Mutations in a minibinder against an HNH endonuclease motif protein

The target is an HNH endonuclease signature motif containing protein from an unclassified Sporosarcina.

Target sequence: MRQCRHPSCRVLIPFTDTYCERHIRTVNQSYDKAKQRSNPVYAAFYQTTAWRNTRKVALMRDDWLCQHCLNKGKHKTAEMVDHIIPTLVDWEKRLELDNLQSLCNACHNKKTAKDVSKYRKSPPGAF

Starting binder sequence: MIEFKAKEVKSKKAIIPYDNEVFGVEVIKLKNGAEAKIFILVTPDSVEVAVFLKKRRAPLSRRRVKAKNKEEKKKAIEELLEKAFEALKEYLER

Every structure and binding outcome described here is a computational prediction, not a measurement.

1. What happens with K13M and F52V, when the binder's loop residue K13 forms a salt bridge with target D63, and its strand 4 residue F52 rests on target V57, R61 and L97? Computed binding goes down sharply, and no reliable pose emerges. Losing either the charge pair or the large ring could be responsible.

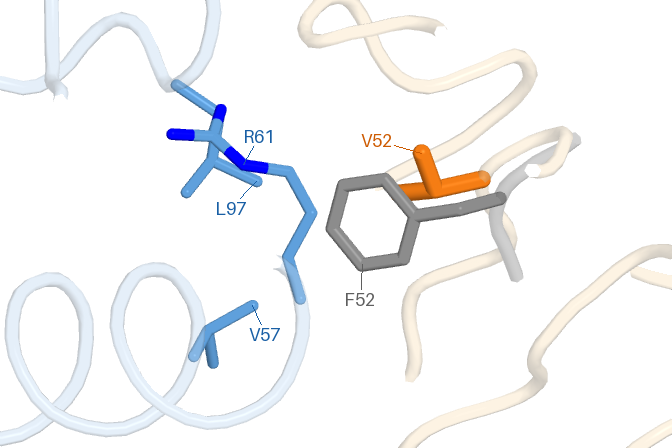
F52V beside target V57, R61 and L97, with the old side chain gray, the new one orange and the target's residues blue. In every panel, a dashed line is a polar contact in that particular model; some don't hold up in repeat predictions, and the text doesn't count them.

2. Binder G24 in strand 1 grazes target M60, and loop residue A58 lies against target D98: how do G24Y and A58L fare? The pair is far inferior by the score, with no dependable placement on the target. One or both larger side chains may not fit.

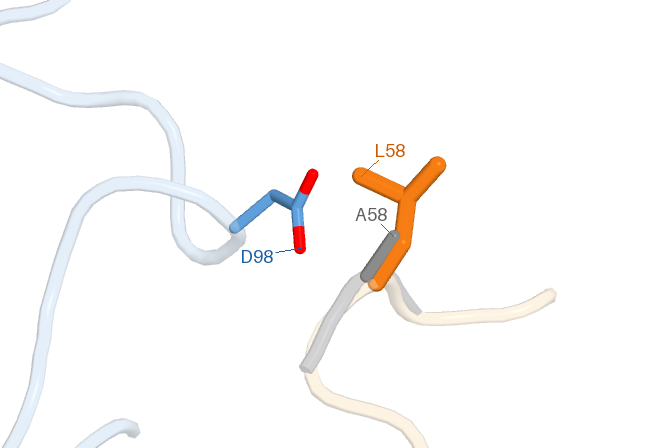
A58L beside target D98.

3. What follows from the loop mutations I16N and R57Q, given that I16 contacts target W64, while R57 lies against target R61, I84 and D98 and hydrogen-bonds through its backbone to R61? A large predicted loss follows, and the pose is uncertain. Removing a like charge near target R61 seems not to offset the shorter side chain at 57, the more polar one at 16, or both.

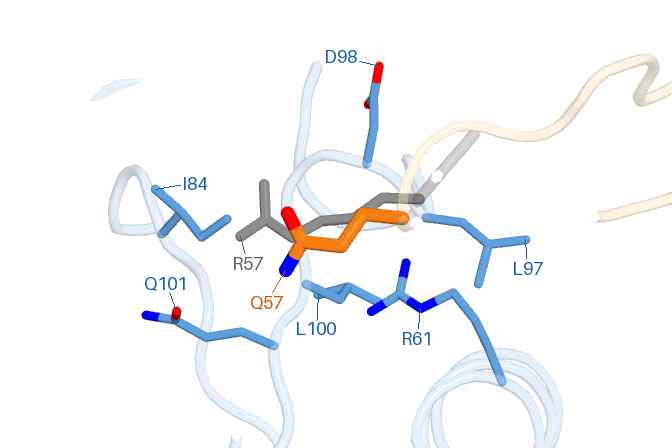
R57Q with target residues including R61, I84 and D98.

4. Binder T43 in strand 3 skims target N53, and binder A50 in strand 4 skims target V57: what do T43Y and A50V do? They outperform the start in silico and give the best design so far. The pose shifts, with V50 against target L97 and Y43 lightly touching target A50, N53 and T54. Binder L41 gains contact with target V57, and binder K37 and R62 gain hydrogen bonds to the target backbone at M60 and L95, respectively. Meanwhile R62 leaves target T54, and binder P59 loosens from target L97. Fuller packing may help, but neither mutation can be credited alone.

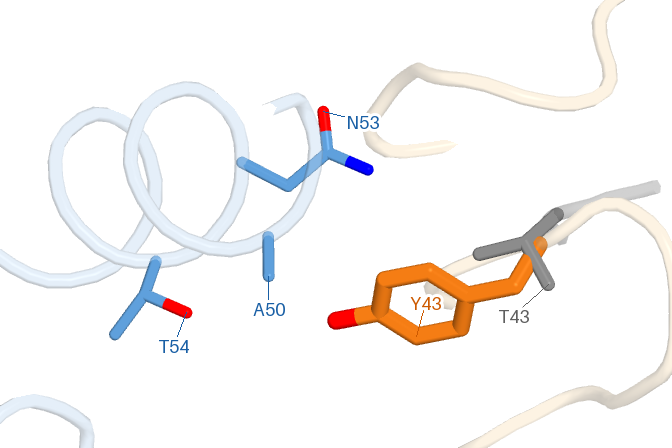
T43Y near target A50, N53 and T54, with the old binder laid onto the new pose.

5. How does this design respond to V22Y and R57I, where V22 in strand 1 leans on target K56 and R57 still meets target R61, I84 and D98? The variant is expected to be a much weaker binder and has no trustworthy pose. Tyrosine may crowd the interface, or branched isoleucine may lack arginine's reach.

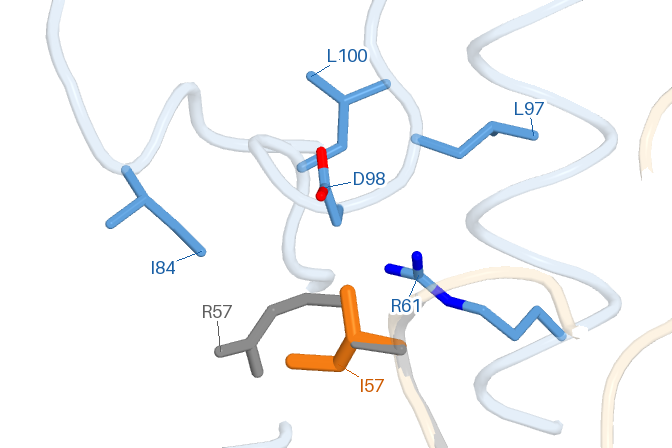
R57I with target residues including R61, I84 and D98.

6. Binder R62 in strand 5 hydrogen-bonds to the backbone of target L95 and lies along target L97: what does R62A do alone? Computed binding drops steeply, leaving no credible pose. This isolates R62 as important, probably because alanine supplies neither its hydrogen-bonding tip nor its long stem.

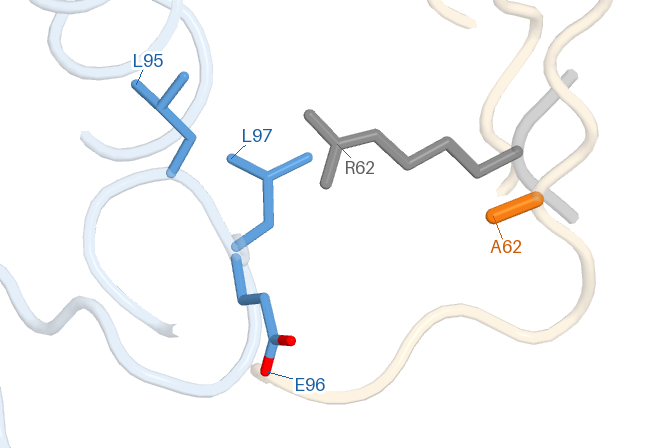
R62A beside target L95, E96 and L97.

7. What comes of F52A, which removes the ring lying on target V57, R61 and L97? It is a predicted loss. A52 only brushes target R61, and target L97 trades its contact with binder V50 for one with P59. The ring likely fills space that a methyl group cannot.

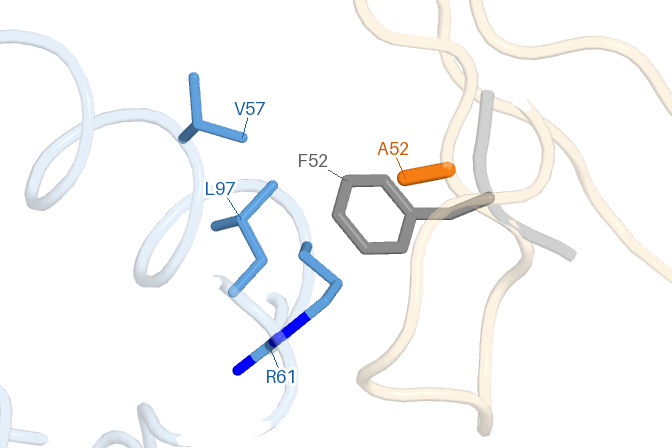
F52A beside target V57, R61 and L97.

8. With binder loop residue K54 just reaching target D63, and R62 engaging target L95 and L97, how do K54I and R62M perform? They underperform badly in silico, and the pose is unresolved. Methionine is long but cannot donate arginine's hydrogen bond, an explanation consistent with R62A, although K54I may contribute.

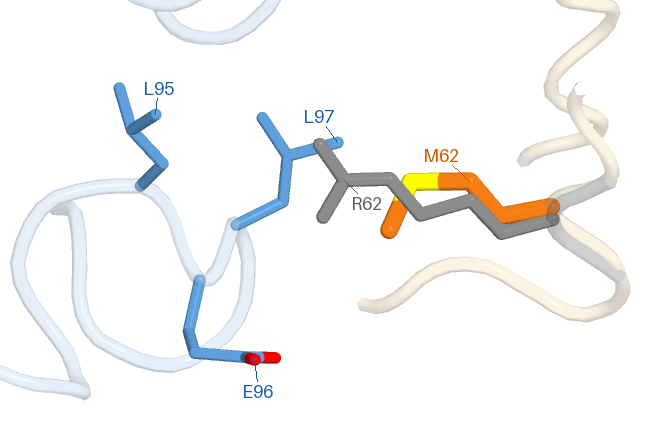
R62M near target L95, E96 and L97, with the variant laid onto the earlier design's pose.

9. What about E21D, at a strand 1 residue that grazes target N53, together with R57Y, at the arginine against target R61, I84 and D98? The result is far inferior by the score. D21 still grazes N53. Y57 keeps the backbone hydrogen bond and the contacts with target R61 and D98, loses I84, meets Q101 and hydrogen-bonds to Q67. Losing I84, or the positive charge near D98, may matter, but the contacts do not clearly explain so large a drop.

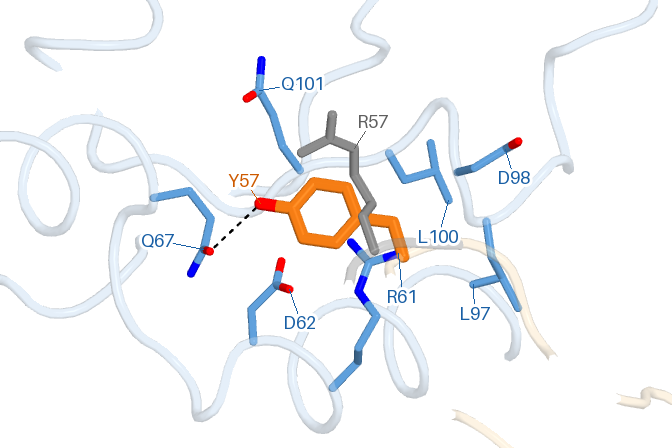
R57Y with target residues including R61, Q67, D98 and Q101.

10. Binder Y43 lightly touches target A50, N53 and T54, and loop residue P59 skims target L97: what is the effect of Y43L and P59L? Computed binding goes far down, without a reliable pose. Such faint contacts explain little, though proline's rigidity may support the loop carrying binder R57.

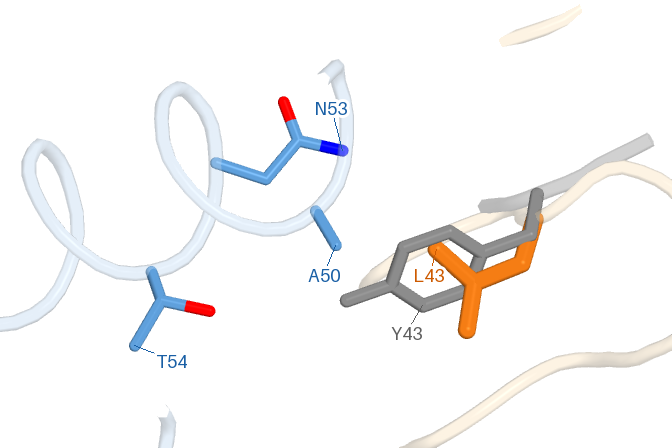
Y43L near target A50, N53 and T54, with the variant laid onto the earlier design's pose.

11. What does G24Q do at a strand 1 position that now has no steady target contact? It brings a predicted gain and joins T43Y and A50V in the best design so far. Q24 settles against target M60. Its flexible side chain probably covers surface that glycine cannot reach, without the bulk of the tyrosine tried earlier.

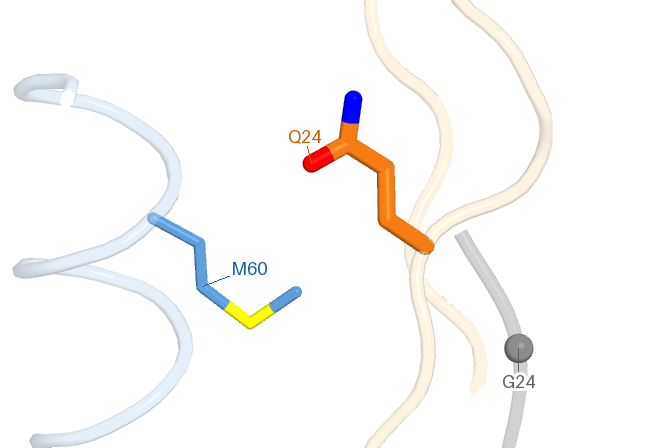
G24Q beside target M60, with the old binder laid onto the new pose.

12. How do V50H and E78D fare, when V50 sits against target L97 and E78 in helix 1 has no lasting target contact? The variant is expected to be a far weaker binder. H50 contacts target V57 instead, while D78 stays out of contact. Binder N20 and R62 lose hydrogen bonds to target T49 and L95, respectively, and Y43 loses its packing with target A50. The larger, more polar histidine is the likelier cause, though it is not tested alone.

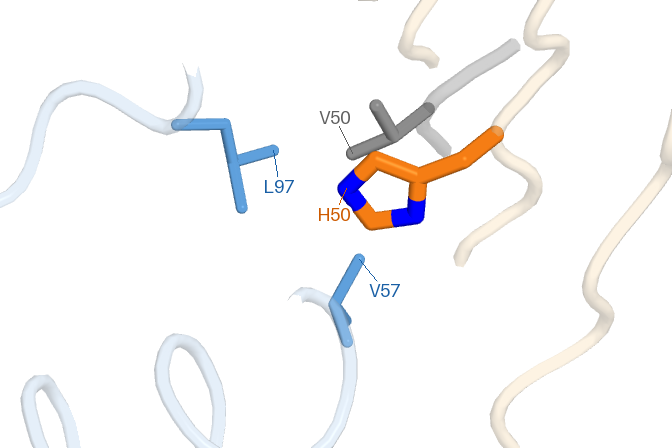
V50H beside target V57 and L97.

13. Binder Q24 touches target M60, and F39 in strand 3 covers target V57, M60 and R61: what follows from Q24S and F39A? The predicted loss is large. S24 has no steady contact, and A39 keeps only M60. In the shifted pose, binder E21 forms a salt bridge with target K56, and binder F23 and L41 reach target M60, but binder N20 and V22 lose target T49 and N53, respectively. The new contacts apparently cannot replace the lost packing.

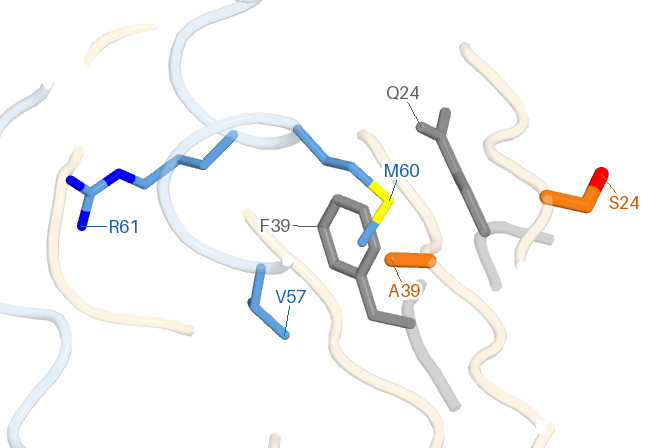
F39A and Q24S beside target V57, M60 and R61.

14. What happens when F52Y alters the ring on target V57, R61 and L97, and R62H replaces the arginine on target L95 and L97? The design greatly underperforms in silico and cannot be placed with confidence. Histidine may fall short of the L95 backbone, and tyrosine's hydroxyl may suit the largely nonpolar patch poorly.

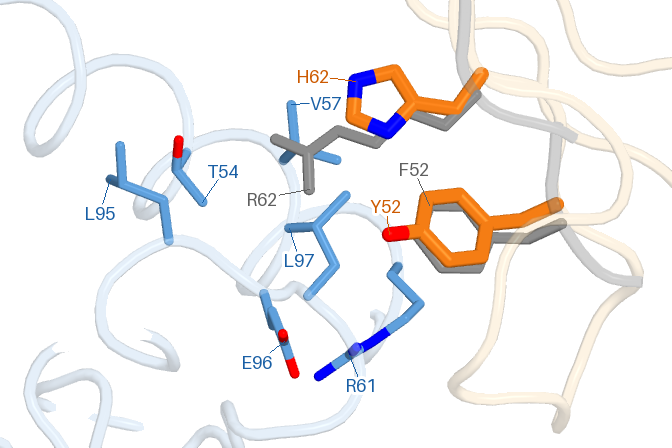
F52Y and R62H with target residues including V57, R61, L95 and L97.

15. Binder Y43 now rests on target T49, A50 and N53, and R57 adds a hydrogen bond to the backbone of target D98 to its earlier contacts: how do Y43L and R57Q compare? They are much inferior by the score, with no convincing pose. Both shorten a contacting side chain, and both appear in earlier losing pairs, so their shares remain unclear.

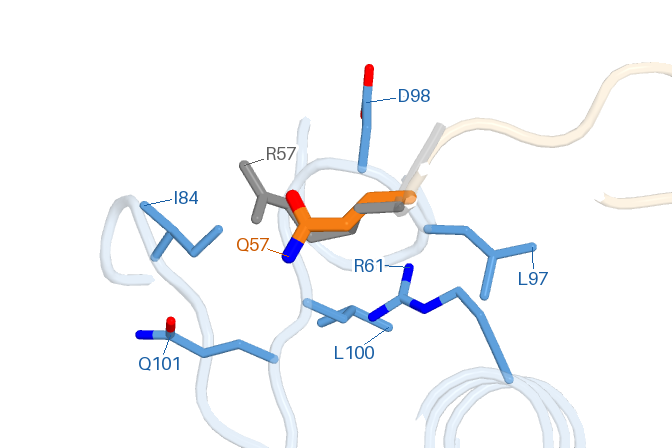
R57Q with target residues including R61, I84 and D98.

16. What do A14G and E26P do at two loop positions with no steady target contact? Computed binding goes up, and both mutations are kept. Neither new residue makes a steady contact, so the contacts do not explain the gain. A change in loop shape or flexibility is one possibility.

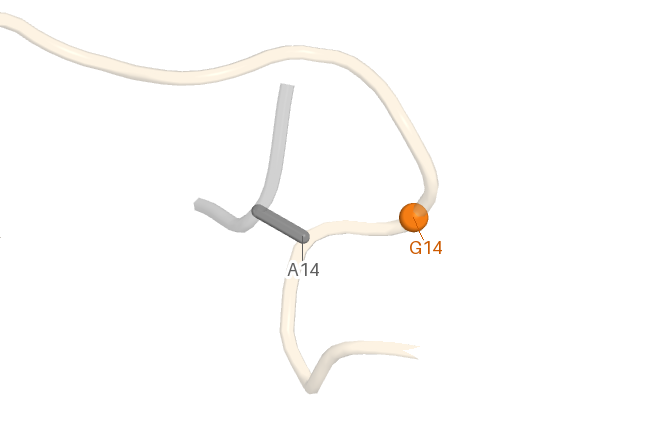
A14G, with the old binder laid onto the new pose and no target residue close enough to draw.

The best design overall comes from trial 16. It carries A14G, G24Q, E26P, T43Y and A50V, has a confidently predicted interface, and is far superior to the start by the score.

Final binder sequence: MIEFKAKEVKSKKGIIPYDNEVFQVPVIKLKNGAEAKIFILVYPDSVEVVVFLKKRRAPLSRRRVKAKNKEEKKKAIEELLEKAFEALKEYLER

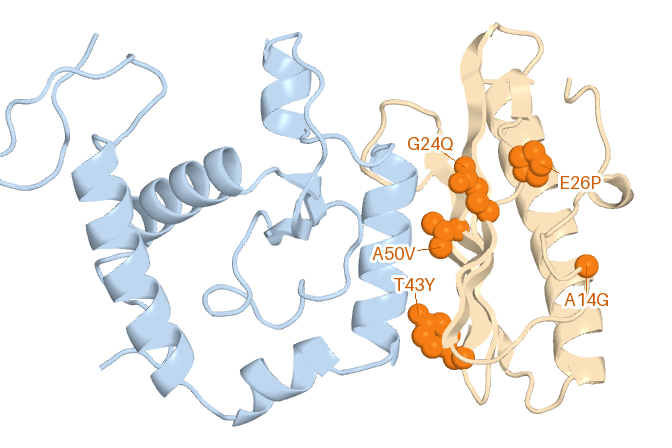
The whole final complex, with the target pale blue, the binder pale orange and the side chains that differ from the start as orange spheres.

The predictions favor a binder whose strands cover target V57, M60 and L97 with mostly nonpolar side chains: aromatic rings at F39 and F52, aliphatic groups at V22, L41 and V50, and a flexible Q24 long enough to reach M60. Binder Y43 extends this surface over target T49, A50 and N53.

Around that patch, the favored design places polar anchors. Binder K37 pairs with target D63 and hydrogen-bonds to the target backbone at M60 and R61. Binder N20 hydrogen-bonds to target T49, as the backbone of binder V42 does to target N53. Arginines at binder positions 57 and 62 combine packing with hydrogen bonds to the target backbone at D98 and L95, respectively.

Single mutations give the clearest support to Q24, F52 and R62, and argue against shrinking them. Paired mutations suggest, less directly, avoiding replacements for R57, alanine at 39, leucine at 43 and histidine at 50.